The target was a YdhG-like domain-containing protein from Bdellovibrio bacteriovorus.

Target sequence: MSGKNAKVDAFIQSEKKWKEEVQLLRQIALDSGLSEDFKWSLPCYLHEDKNIAIIQNFKNSCALMFFQGSELKDSKKLLKSPGANSQSAKRFEFTSVADITKVKAAIRAYIKEAVKISEAEVKTQKKPAKMPALPAELKQALDKNKKLKAAFGKLTPGRQRLYLMHITSAKQAATRVSRVEKCIPRILQGLGLNDRP

Starting nanobody (VHH), numbered sequentially rather than by an antibody scheme: QVQLQESGGGLVQAGGSLRLSCAASGSSISDADMTWYRQAPGKQREWVATMPDPRVIMYASSVEGRFTLSRDNAKNTVYLQMNSLKPEDTAVYYCNLFNSDGDYWGQGTQVTVSS

Co-folded model of the target and the binder:
């Protein structure tokens, strides 16, 4: 289809203060080749199913936020932090269509840069938590105890993953061993890390 | 079976603080979009805050600057620290876990802010 999302159409239709600003930002994002989705009740723009940018309206501004904004060069310092606890997201804050028009070329350039950053992250193949490597400490315990190995194998993939994450989050090997030892009774009972007995 | 358990709700006076917790079992939060929603009586469910990955946190405009979302992957738990609470923050707060396997919701925890 045209790449326009019907829920975004409805969002724009219902917008009373920033309608024209949202329409312009939408057009810039679509013209830059991004896919349109609707996430968290907001227009969200993607490249190959990865979040690139999102439009969010505030009382006094219309914002275009880049999910990996801290990795953009932003030499003219056009982006603002949305808050102290967000480490990578940064946003443009606009009060008019004219504000957007003034930086339209920068928005297009930042989208292109964000797409390249997103593609580079895919190529480095971040280890998804879907099936992390078995930590050596847990492997040793499983190899040593066949009942434990069988019980761990019967856990759902999600329960297995929770144990793996819990064990590997410890930076010291002694702590990882201690966590394995403490998890053994729960695993033998068929329980996940947070399951109630 | 994926389960989400919210806790930490209660009654608080305006200007006060609460910390909500959402403990997940059956699925890892580390590869999920973790989101808080809220619903006041007679109103539609409203997005509050989301963490689509560990480096990105987004807040609804009505709570930005007052609420803080965080996570503890080792405990498979997300937290919502709510400061400077207002009567309009009164709602049932729901935790949501979304990943490639599904879209999961908790039962909710009641937050009531009295004037």
């Amino acid at each position: 289809m045209s790449g326009k999302n019907a829920k975004v159409d409805a969002f724009i239709q219902s917008e009373k203060k920033w309608k024209e600003e949202v329409q312009l930002l939408r057009q810039i994002a679509l013209d830059s080749g991004l896919s349109e989705d609707f996430k968290w009740s907001l227009p969200c723009y993607l490249h190959e199913d990865k979040n690139i940018a999102i439009i969010q309206n505030f009382k006094n501004s219309c914002a275009l936020m880049f999910f990996q904004g801290s990795e953009l060069k932003d030499s003219k310092k056009l982006l603002k932090s949305p808050g102290a606890n967000s480490q990578s997201a940064k946003r443009f804050e606009f009060t008019s269509v004219a504000d957007i028009t003034k930086v339209k070329a920068a928005i297009r350039a930042y989208i292109k840069e964000a797409v390249k950053i997103s593609e580079a992250e895919v190529k480095t193949q971040k280890k998804p938590a879907k099936m992390p490597a078995l930590p050596a400490e847990l492997k040793q315990a499983l190899d040593k105890n066949k009942k434990l190995k069988a019980a761990f194998g019967k856990l759902t993939p999600g329960r297995q993953r929770l144990y793996l994450m819990h064990i590997t989050s410890a930076k010291q090997a002694a702590t990882r061993v201690s966590r394995v030892e403490k998890c053994i009774p729960r695993i033998l009972q068929g329980l996940g890390l947070n399951d109630r007995p | 079976q994926v389960q989400l358990q919210e806790s930490g709700g209660g009654l608080v006076q305006a200007g006060g603080s609460l910390r909500l917790s959402c403990a997940a079992s059956g699925s890892s939060i580390s590869d999920a979009d973790m989101t808080w929603y809220r619903q006041a009586p007679g109103k539609q469910r409203e997005w509050v805050a989301t963490m689509p990955d560990p480096r990105v946190i987004m807040y609804a405009s009505s709570v930005e600057g007052r609420f803080t979302l965080s996570r503890d992957n080792a405990k498979n738990t997300v937290y919502l620290q709510m400061n400077s609470l207002k009567p309009e923050d009164t709602a049932v707060y729901y935790c949501n876990l979304f990943n490639s396997d599904g879209d999961y919701w908790g039962q909710g925890t009641q937050v009531t802010v009295s004037s």

All structures and effects on binding described here were computed, not measured.

For the binder carrying Asp103Asn, predicted association with the target was favored over the starting design. Neither residue at this CDR3 position made a persistent target contact, although binder Gln5 newly settled against target Arg196. Any benefit of removing the negative charge was therefore probably indirect. The variant became the working design.

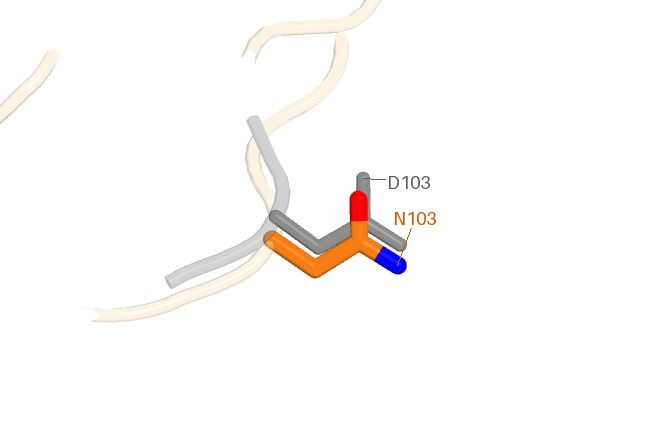
Asp103Asn, with the old side chain in gray and the new in orange; target residues, blue in close-ups, were too distant to be drawn here. These views use one predicted model apiece and draw its polar contacts as dashes; some don't hold up in repeat predictions, and the text doesn't count them.

The Thr50Trp+Arg55Tyr variant looked like a large step backward in the predictions and was discarded. In CDR2, Thr50 had hydrogen-bonded to and packed against target Trp40, while Arg55 had formed salt bridges with target Glu71 and Glu121. The variant could not be placed reliably on the target. Crowding at Trp40 and loss of charge pairing were both plausible causes, but could not be separated.

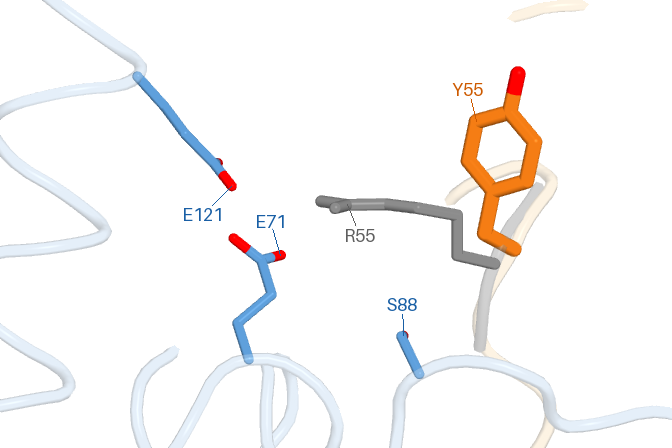
Arg55Tyr, overlaid on the earlier pose, with target Glu71, Ser88 and Glu121.

Predicted affinity for Asp33Trp+Pro52Leu fell sharply, and the working design was retained. Asp33 in CDR1 had only grazed target Trp40, whereas Pro52 in CDR2 had rested against both Trp40 and Phe67. No dependable binding mode emerged, perhaps because two enlarged side chains could not fit around the same indole ring.

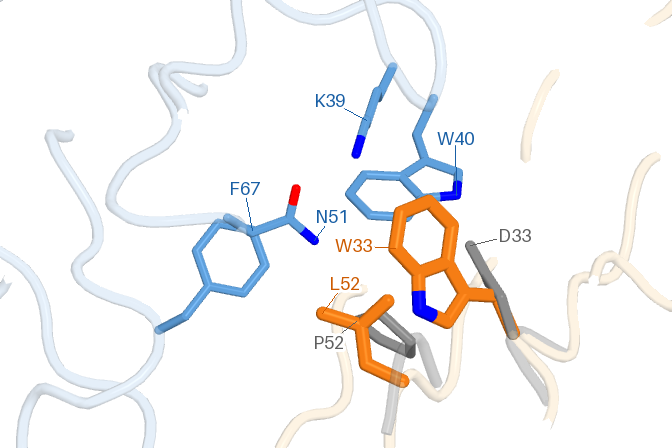
Asp33Trp+Pro52Leu, overlaid on the earlier pose, with target Lys39, Trp40, Asn51 and Phe67.

Asp33Glu+Ile57Val pushed modelled binding upward, and both mutations were carried forward. Binder Glu33, a methylene longer than aspartate, reached target Arg196 to form a salt bridge. In CDR2, Val57 kept the contact that isoleucine had made with target Asn85 and added packing and a backbone hydrogen bond with Ser86. The binder shifted, losing contacts from its Gln5, Lys75 and Asn76 to target Arg196, Asn194 and Leu162, respectively. The new interactions apparently outweighed these losses, though neither mutation could be credited alone.

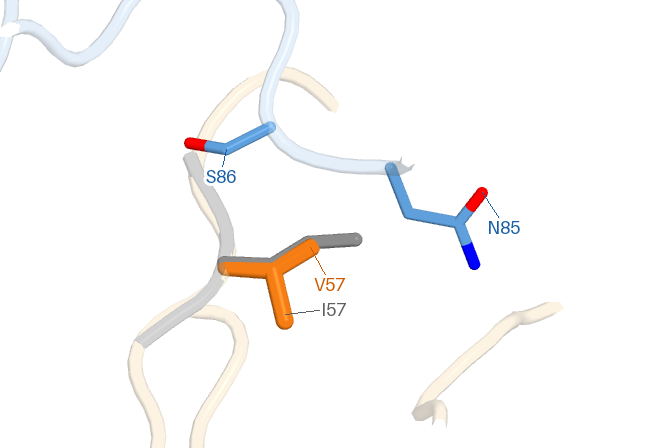
Ile57Val, with the earlier binder overlaid on the new pose, beside target Asn85 and Ser86.

Between the working design and Pro52Arg+Asn96Asp, the better predicted binder was the working design, by a wide margin. Binder Pro52 had lain against target Trp40 and Phe67, and Asn96 in CDR3 had brushed target Arg196. The variant gave no trustworthy pose. A long, charged arginine may have suited the aromatic patch poorly, but its effect was not isolated.

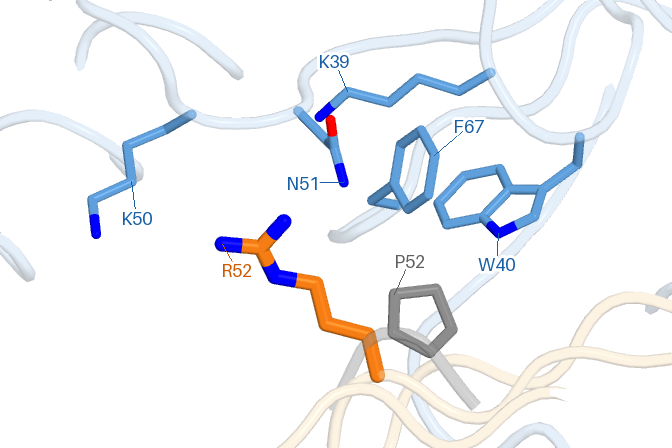
Pro52Arg, overlaid on the earlier pose, with target Lys39, Trp40, Lys50, Asn51 and Phe67.

The Val57Tyr mutation left computed affinity essentially intact and was not adopted. Tyrosine still packed against target Asn85 and Ser86, but the backbone hydrogen bond to Ser86 disappeared. As the pose moved, binder Arg55 lost its salt bridge to target Glu121, while binder Gln5 and Ala24 engaged target Arg196 and Asn194, respectively. These changes may have offset one another.

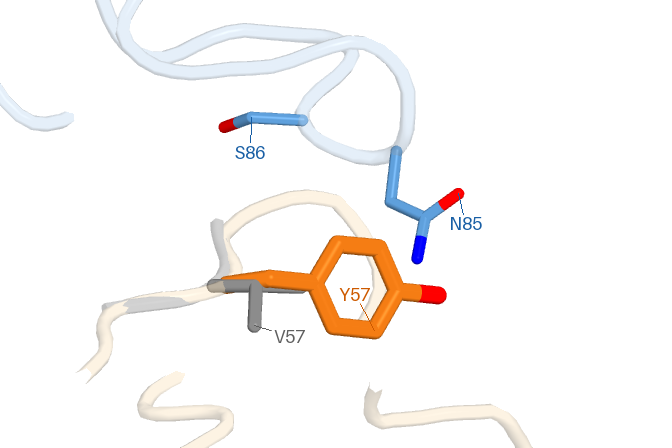
Val57Tyr, with the earlier binder overlaid on the new pose, beside target Asn85 and Ser86.

With Pro52Leu alone, predicted association was disfavored relative to the working design, so proline stayed. Leucine contacted the same target rings, Trp40 and Phe67, but the binder was repositioned. Its Arg55 separated from target Glu121, and new contacts, including a salt bridge from binder Asp31 to target Arg161, evidently did not compensate. The larger side chain may have fitted only by displacing the binder.

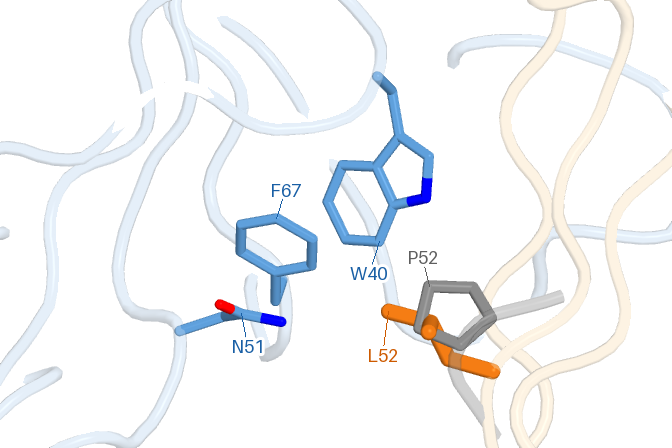
Pro52Leu, with the earlier binder overlaid on the new pose, beside target Trp40, Asn51 and Phe67.

The Met58Ile variant looked like an improvement in predicted binding and became the working design. Both side chains at this CDR2 position occupied the hydrophobic patch formed by target Trp40, Ile54, Met65 and Phe67. The gains appeared nearby: binder Glu33 hydrogen-bonded to target Trp40, and binder Tyr59 packed against target Gly83 and hydrogen-bonded to the Ala84 backbone. The shorter, less flexible isoleucine may have let these neighbors seat more closely.

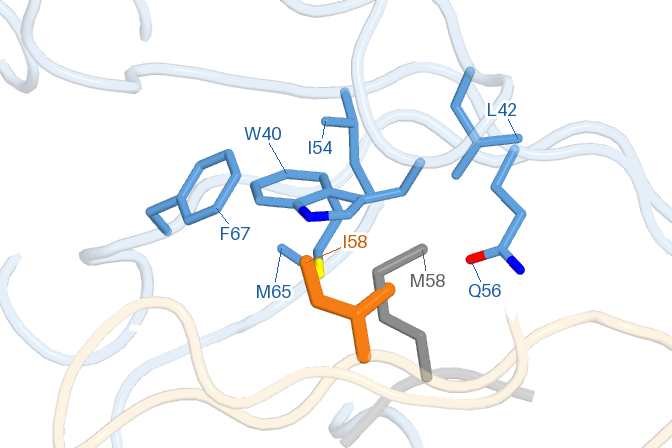
Met58Ile among target Trp40, Leu42, Ile54, Gln56, Met65 and Phe67.

Predicted affinity for Asn99Gly stayed about the same, and the mutation was not kept. This CDR3 position had no lasting target contact before or after, consistent with a side chain that contributed little.

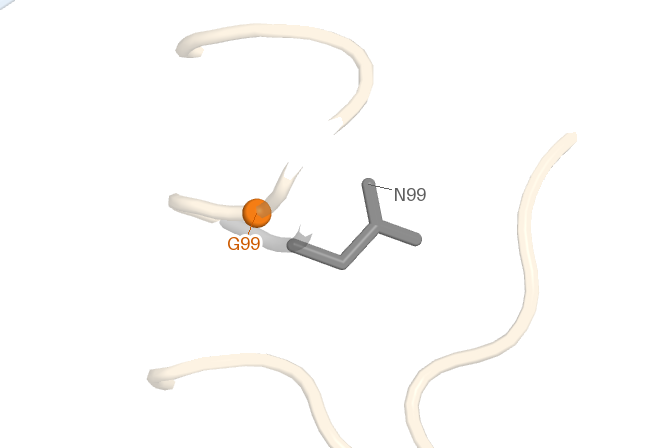
Asn99Gly, with no target residue near enough to be drawn.

Arg55Asn+Phe98Trp moved modelled binding in neither direction, leaving the working design unchanged. Binder Asn55 lacked the salt bridges to target Glu71 and Glu121 but preserved the backbone-to-backbone hydrogen bonds with Gln87 and Ser88. In CDR3, where Phe98 had scarcely reached target Arg196, tryptophan lay against Arg186 and the stretch from Asn194 to Pro197. Binder Asp101 also paired with target Arg179. Either the gains balanced the losses or neither mattered much.

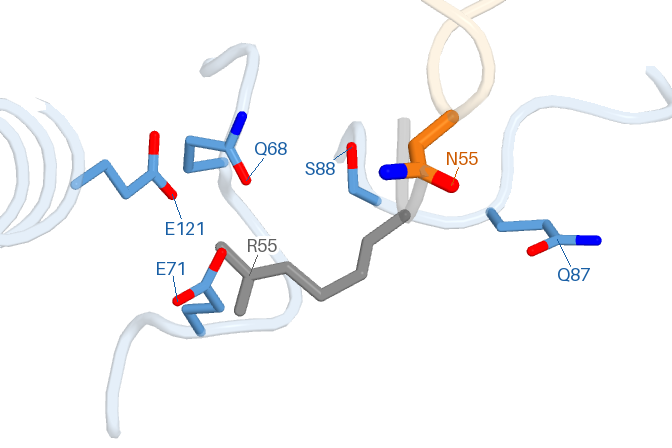
Arg55Asn with target Gln68, Glu71, Gln87, Ser88 and Glu121.

Of the working design and Asp53Asn, neither was predicted to be the better binder, and aspartate was retained. Neither residue at this CDR2 position engaged the target steadily. The salt bridge from binder Arg55 to target Glu121 was lost, suggesting that it was dispensable.

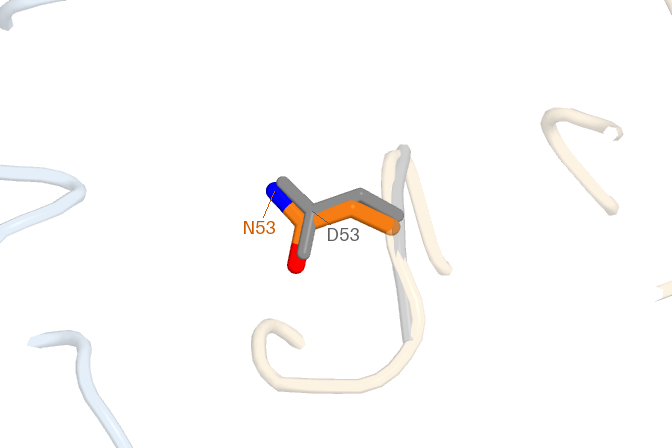
Asp53Asn, with the earlier binder overlaid on the new pose and no target residue near enough to be drawn.

The Val56Phe mutation severely compromised predicted affinity and was rejected. Val56 in CDR2 had contacted target Phe67, and phenylalanine additionally reached Gln68 and Ser88. However, the binder shifted, its Arg55 lost the backbone pairing with target Gln87 and Ser88, and its Val57 left target Asn85. The bulky ring probably pried CDR2 away from this target loop.

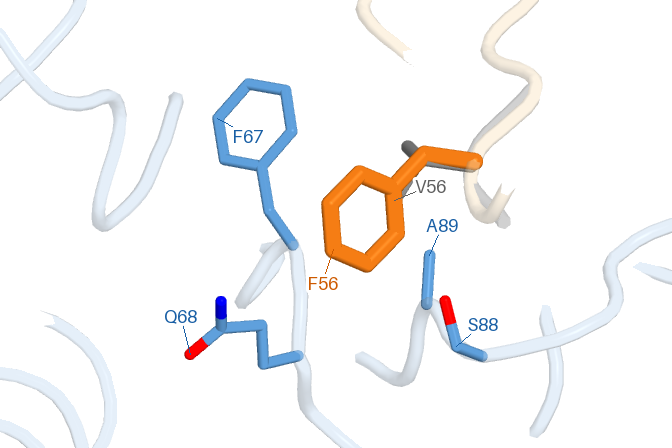
Val56Phe, with the earlier binder overlaid on the new pose, beside target Phe67, Gln68, Ser88 and Ala89.

For the binder carrying Arg55Gly+Val56Thr, computed association was less favorable than for the working design, which was kept. Gly55 maintained the backbone hydrogen bonds but could not form salt bridges with target Glu71 and Glu121. Thr56 stayed against target Phe67 and added a hydrogen bond to Ser88. In the altered pose, binder Tyr59 and Glu64 lost packing on target Gly83, and Tyr59 also on Ala84. Lost charge, greater flexibility or added polarity beside Phe67 could each have contributed.

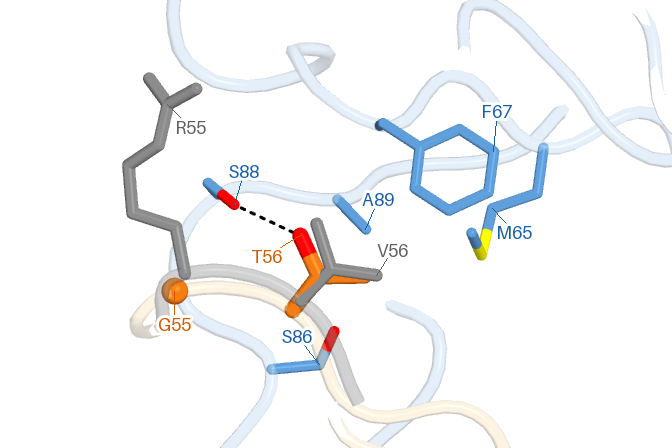
Arg55Gly+Val56Thr, with the earlier binder overlaid on the new pose, beside target Met65, Phe67, Ser86, Ser88 and Ala89.

The Glu33Asn variant appeared to be a major setback for predicted binding and was dropped. Glutamate had packed against and hydrogen-bonded to target Trp40 while pairing with Arg196. Asparagine made only glancing contact with Trp40, and the pose changed. Together with the limited reach of the original aspartate, this suggested that the position needed both length and negative charge.

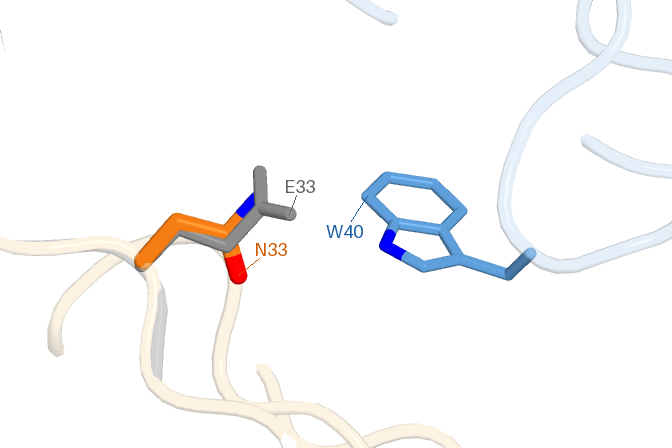
Glu33Asn, with the earlier binder overlaid on the new pose, beside target Trp40.

Predicted affinity for Pro52Val was about level with the working design, so proline remained. Valine preserved the packing against target Trp40 and Phe67, perhaps because it is more compact than leucine. Binder Thr50 gained a hydrogen bond to target Trp40 and binder Trp105 met target Arg196. Against this, binder Ile58 lost contact with target Phe67, and binder Arg45 approached the like-charged Arg196.

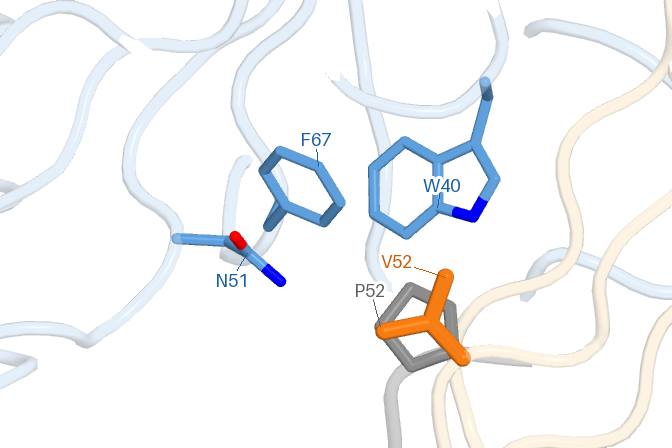
Pro52Val with target Trp40, Asn51 and Phe67.

Ser100Arg left modelled binding about where it was and was not carried forward. Serine at this CDR3 position had no stable target contact, and arginine only skimmed target Thr156, apparently too lightly to matter.

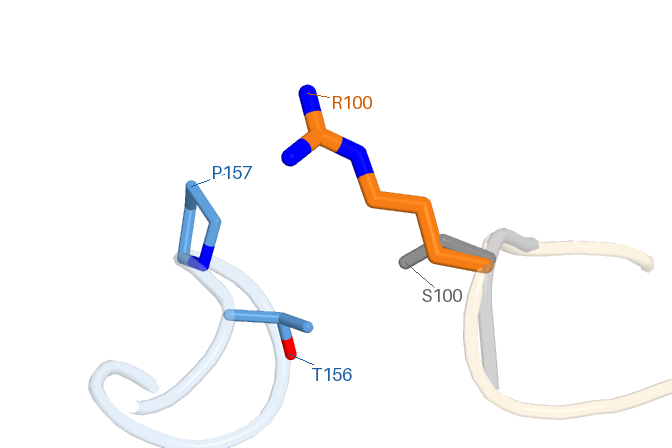
Ser100Arg, with the earlier binder overlaid on the new pose, beside target Thr156 and Pro157.

Between Val57Trp and the working design, the predictions favored the working design. Tryptophan extended the packing from target Asn85 and Ser86 to Gln87 but gave up the backbone hydrogen bond to Ser86. Tyrosine had lost that bond without a net penalty, so the likelier cause was that binder Tyr59 also came away from target Gly83 and Ala84.

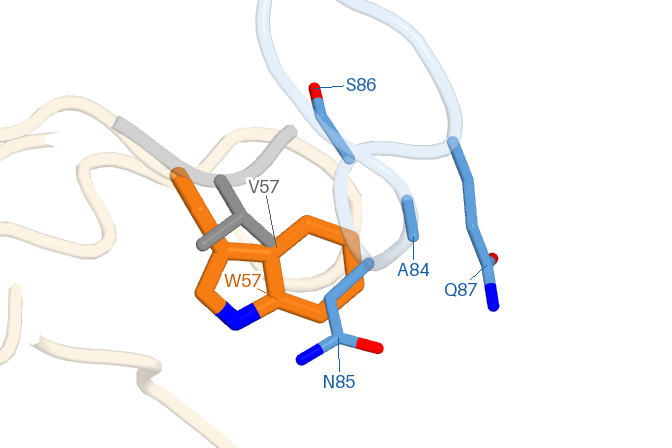
Val57Trp with target Ala84, Asn85, Ser86 and Gln87.

The best design overall carried Asp33Glu+Ile57Val+Met58Ile+Asp103Asn. It was predicted to bind far better than the starting nanobody, and its interface was modelled with confidence.

Final sequence: QVQLQESGGGLVQAGGSLRLSCAASGSSISDAEMTWYRQAPGKQREWVATMPDPRVVIYASSVEGRFTLSRDNAKNTVYLQMNSLKPEDTAVYYCNLFNSDGNYWGQGTQVTVSS

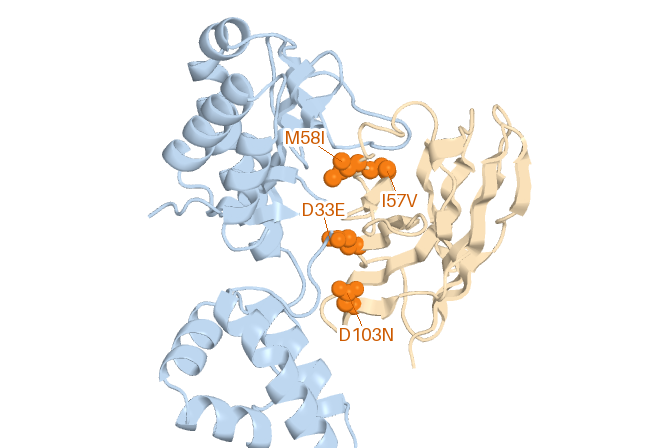
The final complex, with the target in pale blue, the binder in pale orange and the side chains that differ from the start as orange spheres.

For this target, the predictions favored an interface carried mainly by CDR2, with compact nonpolar side chains around target Trp40 and Phe67: proline or valine at binder position 52, valine at 56 and isoleucine at 58, supported by Trp47 and Thr50. They strongly favored glutamate at binder position 33, which reached both target Trp40 and Arg196. Along the target loop from Gly83 to Ser88, the preferred arrangement combined backbone hydrogen bonds from binder Arg55 and Val57 with packing by Tyr59, although tyrosine was tolerated at 57. The backbone pairing at 55 seemed more important than its salt bridges. Framework Ser61 and Glu64, which were not varied, extended the interface to target Gln56, Phe58 and Arg91.

The predictions disfavored bulkier residues at tightly fitted binder positions, namely leucine at 52, phenylalanine at 56 and tryptophan at 57, even where these reached more of the target. They also disfavored a shorter, neutral residue at 33. In CDR3, asparagine was preferred to aspartate at 103 without a direct contact to explain it, and the other mutations tried there brought no net predicted gain.